# Interface mutations in a minibinder against a Bacillus DUF6933 protein

A tryptophan marks the site on this DUF6933 domain-containing protein from Bacillus, lying where an aromatic-rich helical surface meets a loop.

Target sequence: MQLIQCTKKLADEMKIKVQKIDAADFNPLYCWHANLFKIGRKKCVMFMNNATRYHFVIYGVLKKDLQNLHLVFKKNLTTNLLLDGIDPEIIEQYLNQDSIVQFAATNNRSIISQINESIFAVDHYFYYELVEKKQEFIDLAAMNQWLNHQIMLKLSKYPVEMMKDALEGIKQ

Starting minibinder, 79 residues: GPKLMILQIKQIHLLSKDGRVFIVFAKDKDGVDWNFLFKKIDESNLYDVEVKRADSDEIVKYKGYVTIDANAILTVKEA

Backbone model:
């Protein structure tokens, strides 16, 4: 089961009502915080894992995507994990087509703050790629990989490494 | 007088391959989170600096000297 903890802004756009959860009932590796934001006129959703801080953006969400966010989440997460080299068998154990996705309210201000920092990074990634490098389009897969990598300083871990390690822990 | 900021780095994201354009998320001594964009101007260690508090929409831009030490301490001094 996957839990998606939506900000009020995202829940309102989805036209759903969400309730707080008891954190003791959930494994944080299977929990995500999500927020809605815009790049120009395009609506976007960022998901960030509660345990690992692994995160990714879905760019250009339509009303139908917001009404089916559970499917959009599963598809995009699978794609990003595959591109990061995660074994497809592990991905299936962690996230399969038949697994339930539950929506709830947010409960962690630190994760929301980190989502907002990553949104700042995304805004500058778009400007730099389109304006400074004069690219015709954004490679969204490359951007999501970039978000999960940081310069190795003694004080930080890469979110992708955290996620790989956590997912290897579920392997039998 | 020139503004001086000394902060503990949380994360760095490189925008350019040559390392001349990058983003820093950092925390000051009072626990306040700051977002920086740095664009190196030339060989003088002078940067175009864009900075905001994480919880504010107010963006401040100036030219400054930037150092990062072995303990992940960011020092930014307004030129």

All structures and outcomes described here were computed, and none was measured at the bench.

In the starting complex, the binder's first strand ran past that tryptophan, W146, and along target loop residues Q150 to L153. Its second, third and fourth strands faced the target helix bearing E117, F120, A121, H124 and Y128. Each mutant was compared with the parent sequence, the best design at that point. All mutations were in the binder.

## F25R

F25R sharply decreased predicted affinity. The second-strand phenylalanine had rested against target E117, F120 and A121. The mutant could not be placed reliably on the target, so its contacts offered no explanation, although a charged group may be poorly suited to the nonpolar F120 and A121.

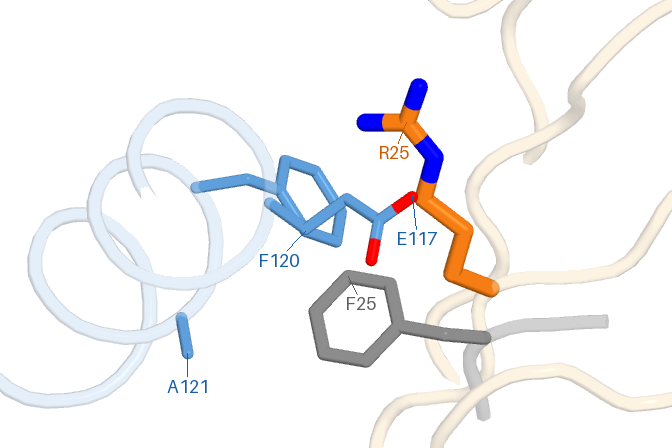
F25R near target E117, F120 and A121, with the old side chain in gray, the new one in orange and target residues in blue. Throughout, dashed lines are the polar contacts of just the one model drawn; some don't hold up in repeat predictions, and the text doesn't count them.

## K10V and E50D

Together, K10V and E50D caused a large decrease in predicted affinity. First-strand position 10 exchanged its salt bridge to target E117 for a backbone hydrogen bond with L153, while the shorter acid at fourth-strand position 50 lost the hydrogen bond to target H124. The binder also shifted, and neither mutation could be blamed alone.

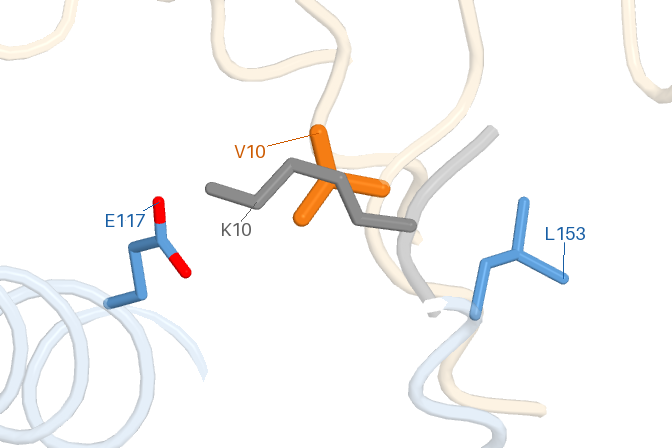
K10V with target E117 and L153.

## L14P

L14P left predicted affinity essentially unchanged, and the parent sequence was retained. Like leucine, the first-strand proline touched target I151 and formed a backbone hydrogen bond to W146. Proline has no amide hydrogen, so that bond presumably used its carbonyl.

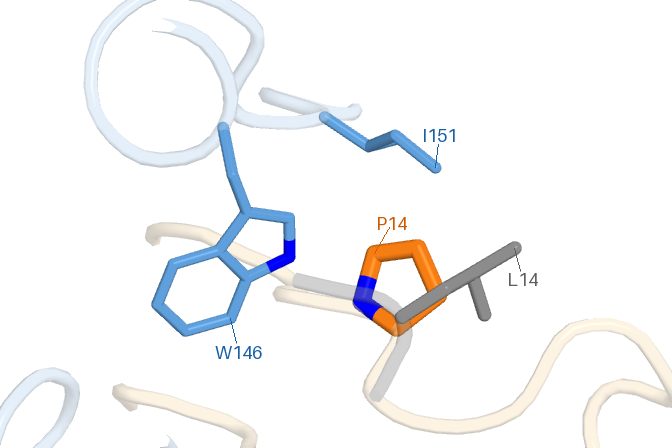
L14P beside target W146 and I151.

## L37F

With L37F, predicted affinity increased, and the mutant became the parent sequence. The third-strand leucine had met only target H124, whereas phenylalanine also reached F120 and Y127. Its broad ring probably covered this aromatic face of the helix more fully.

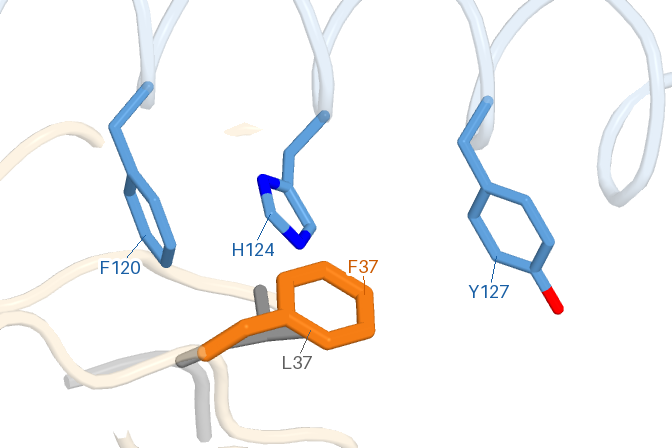
L37F with target F120, H124 and Y127.

## S16Y and N35H

Combining S16Y with N35H decreased predicted affinity greatly. In the loop after the first strand, Y16 kept the contact with target Y128 and added K133, while third-strand H35 stayed against target F120. Binder F37 lost touch with target Y127, so the larger side chains may have disturbed the fit, but their effects were not separated.

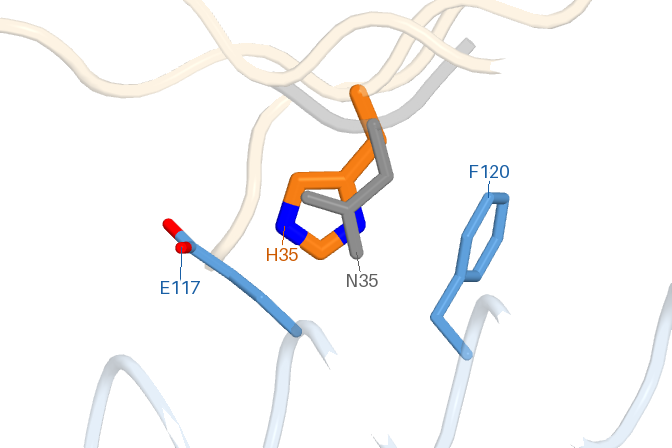
N35H near target E117 and F120.

## Q11S

Q11S increased predicted affinity and was carried forward with L37F. The first-strand glutamine had only grazed target Q150, I151 and M152, whereas serine settled against M152. A small side chain may have let the strand sit more comfortably along the target loop.

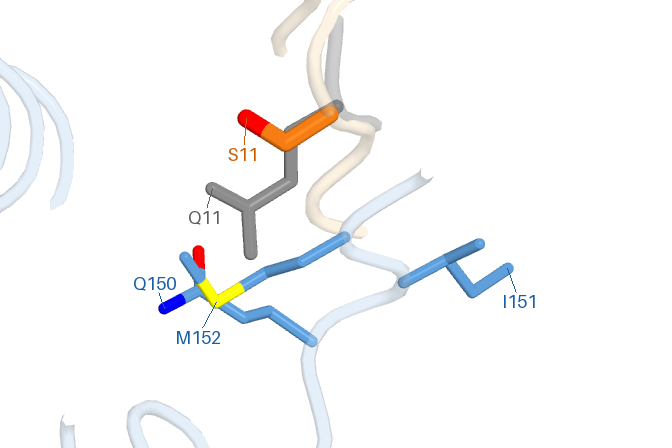
Q11S alongside target Q150, I151 and M152.

## F25K

A steep decrease in predicted affinity followed F25K. Lysine remained against target E117 without forming a salt bridge, and the contact with F120 disappeared. Binder H13 also lost target A121. A flexible cation was apparently no substitute for the ring, even next to an acid.

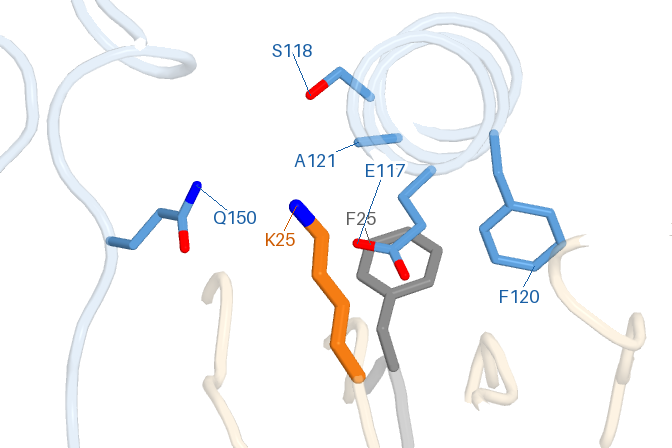
F25K among target E117, S118, F120, A121 and Q150.

## F25Y

F25Y decreased predicted affinity by a wide margin. Tyrosine kept target E117 but lost F120. Binder H13 gained a hydrogen bond to E117, while binder K10 lost its salt bridge to that residue. The added hydroxyl seemed to upset the local arrangement, suggesting that aromaticity alone was insufficient.

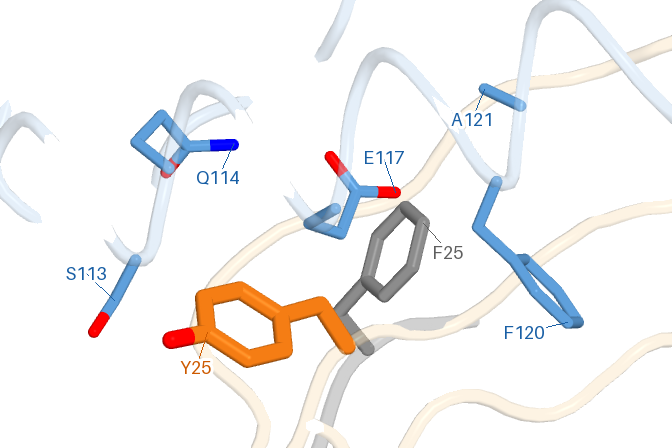
F25Y with target S113, Q114, E117, F120 and A121.

## E50G

Predicted affinity decreased with E50G. Glutamate had both leaned against target H124 and hydrogen-bonded to it, whereas glycine made no lasting contact. Losing that interaction was the likely cost, although glycine can also loosen a strand.

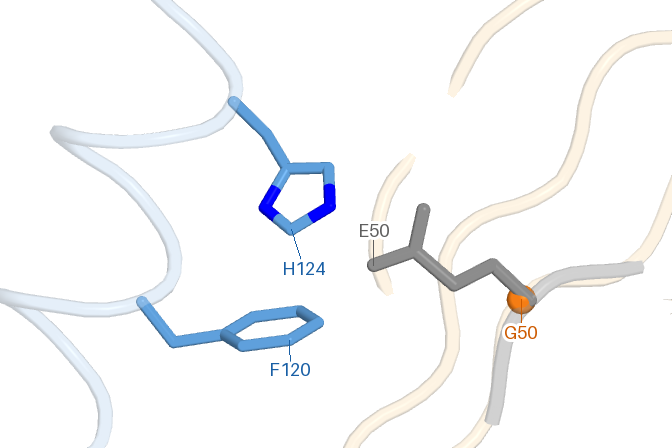
E50G near target F120 and H124.

## I23V

The I23V mutant showed decreased predicted affinity. Valine, one carbon smaller, still touched target F120 and H124 from the second strand but no longer reached A121. Binder F25 picked up that contact, apparently without compensating for the missing bulk.

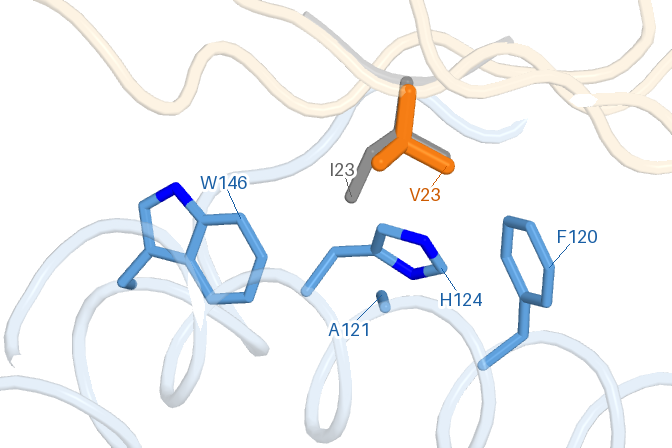
I23V with target F120, A121, H124 and W146.

## I9L

I9L made no appreciable difference to predicted affinity and was not kept. Both isomers contacted target L153 from the first strand, suggesting that this hydrophobic contact tolerated a change in branching.

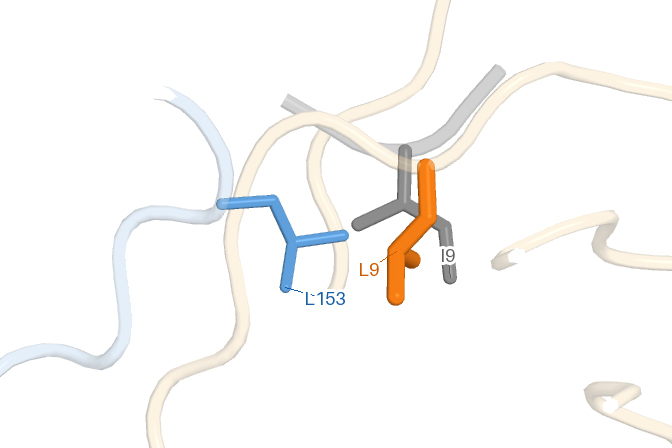
I9L beside target L153.

## E50P

E50P decreased predicted affinity. Proline gave up the hydrogen bond and side-chain contact with target H124, and binder S16 lost target Y128. The similar result with glycine pointed to the missing H124 interaction, though proline might also have distorted the strand.

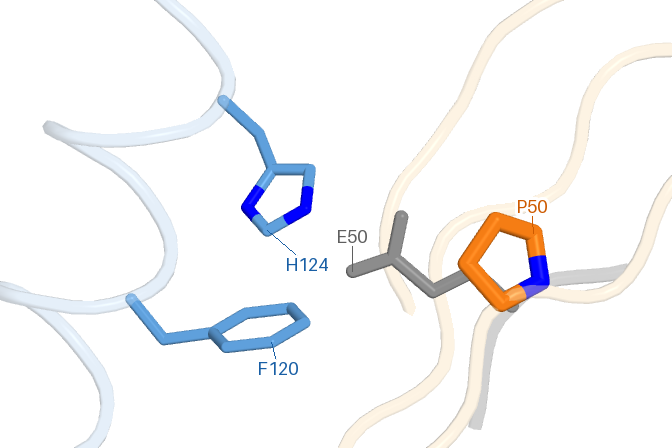
E50P near target F120 and H124.

## L15D

L15D brought a large decrease in predicted affinity. This loop leucine had nestled among target H124, Y125, Y128 and W146. Aspartate traded those contacts for a salt bridge with target K133, which also came close to the like-charged binder K17. The ion pair probably could not repay the loss of hydrophobic burial.

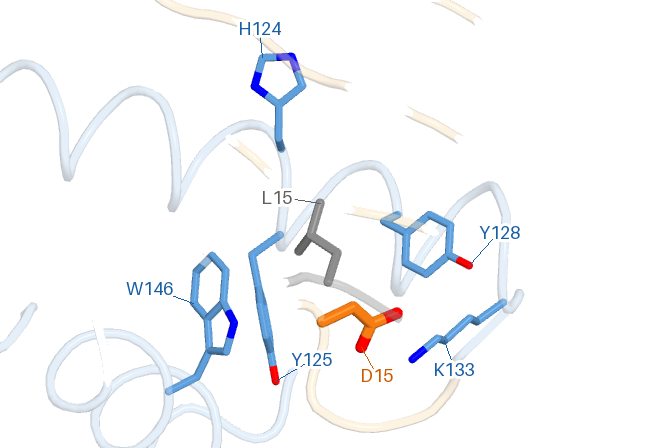
L15D with target H124, Y125, Y128, K133 and W146.

## S11R and K52A

Pairing S11R with K52A strongly decreased predicted affinity. Arginine kept target M152 and added a salt bridge to E117 and a hydrogen bond to Q150. On the fourth strand, however, alanine lost the lysine's contact with target F120, and binder H13 parted from target A121. Uncovering F120, crowding position 11, or both could have outweighed the polar gains.

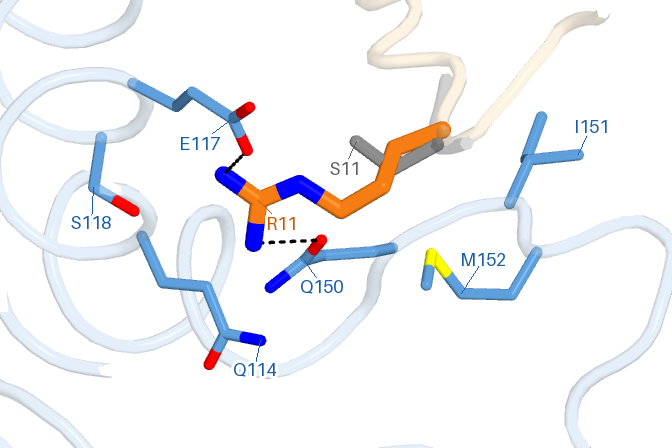
S11R near target residues including E117, Q150 and M152.

## L14P and F25Y

For the mutant carrying L14P and F25Y, predicted affinity decreased sharply. P14 preserved the backbone hydrogen bond to target W146 and touched I151. Y25 hydrogen-bonded to the backbone of target E117 but lost F120. The earlier single mutants implicated the tyrosine, which had been similarly costly alone.

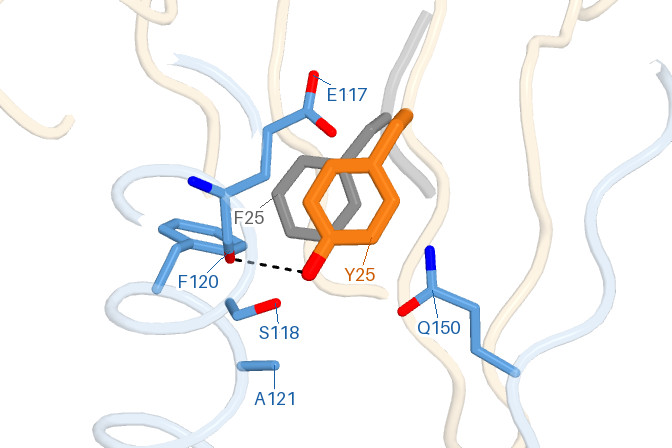
F25Y with target E117, S118, F120, A121 and Q150.

## H13F and L14P

H13F with L14P increased predicted affinity, and both entered the parent sequence. First-strand F13 retained the histidine's contacts with target A121, W146 and Q150 and extended to S118 and L147. P14 maintained the backbone bond to W146. Because L14P alone had been neutral in an earlier background, better filling of this largely nonpolar patch by phenylalanine was the likelier cause, although H13F was not tested alone.

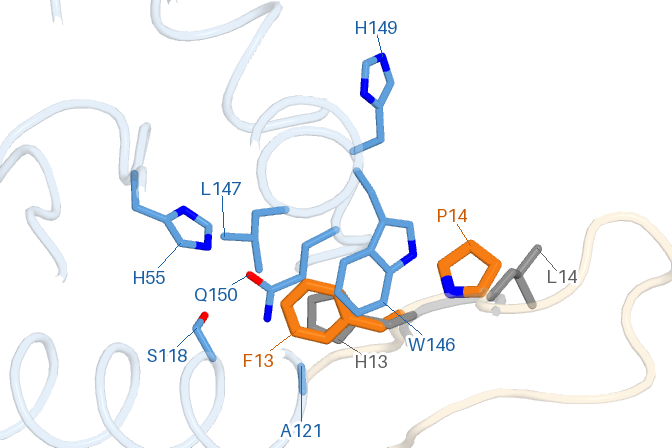
H13F and L14P with target H55, S118, A121, W146, L147, H149 and Q150.

## S16F and K52I

S16F and K52I together produced a large decrease in predicted affinity. F16 touched target K133 as well as Y128, and I52 remained against target F120. Elsewhere, binder S11 lost its hydrogen bond and contact with target Q150, and binder F37 lost target Y127. These losses suggested a poorer overall fit, which could not be assigned to either mutation.

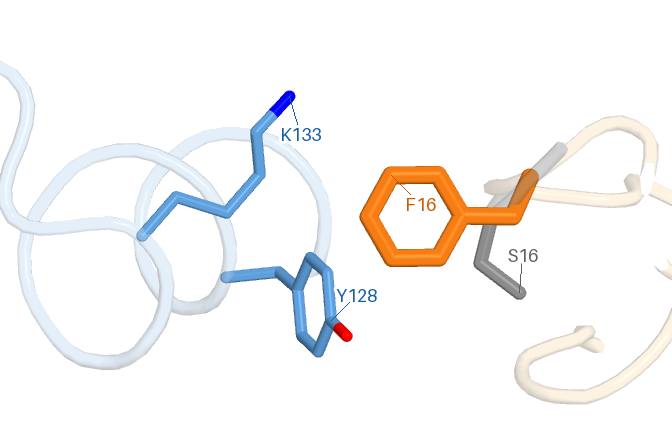
S16F beside target Y128 and K133.

## The design carrying Q11S, H13F, L14P and L37F

The best design combined Q11S, H13F, L14P and L37F. Its predicted affinity was far above that of the starting sequence, and its interface was modelled with confidence.

Final sequence: GPKLMILQIKSIFPLSKDGRVFIVFAKDKDGVDWNFFFKKIDESNLYDVEVKRADSDEIVKYKGYVTIDANAILTVKEA

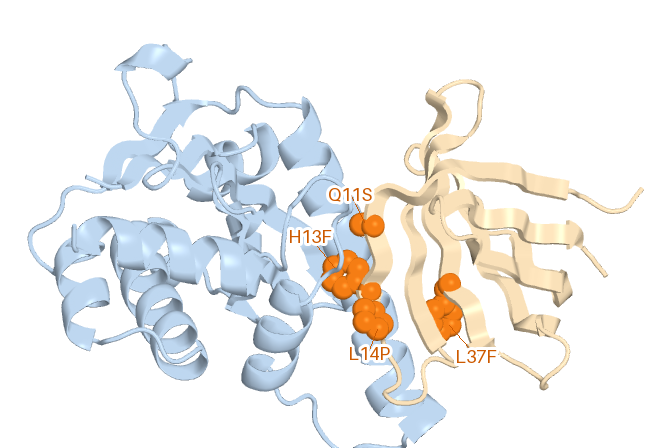
The whole final complex, with the target in pale blue, the binder in pale orange and side chains that differ from the start as orange spheres.

The predictions favored a binder sheet presenting nonpolar side chains to the target helices. That meant phenylalanine at binder position 25 against target F120, at 37 against H124 and Y127, and probably at 13 against A121, W146 and L147. They also favored binder L15 among target Y125, Y128 and W146, and isoleucine over valine at 23. Along the target loop, a small serine was preferred at 11, while leucine at 9 and proline at 14 were tolerated.

Among polar contacts, the predictions supported keeping binder E50 bonded to target H124. The best design also had backbone pairing with target I151 and L153, and salt bridges from binder K10 and K39 to target E117 and E132, though their contributions were not isolated. The predictions disfavored a charge or hydroxyl at 25, aspartate at 15, and glycine or proline at 50. Aromatic residues at 16 and replacements of K52 also warranted caution, with the caveat that they appeared only in double mutants.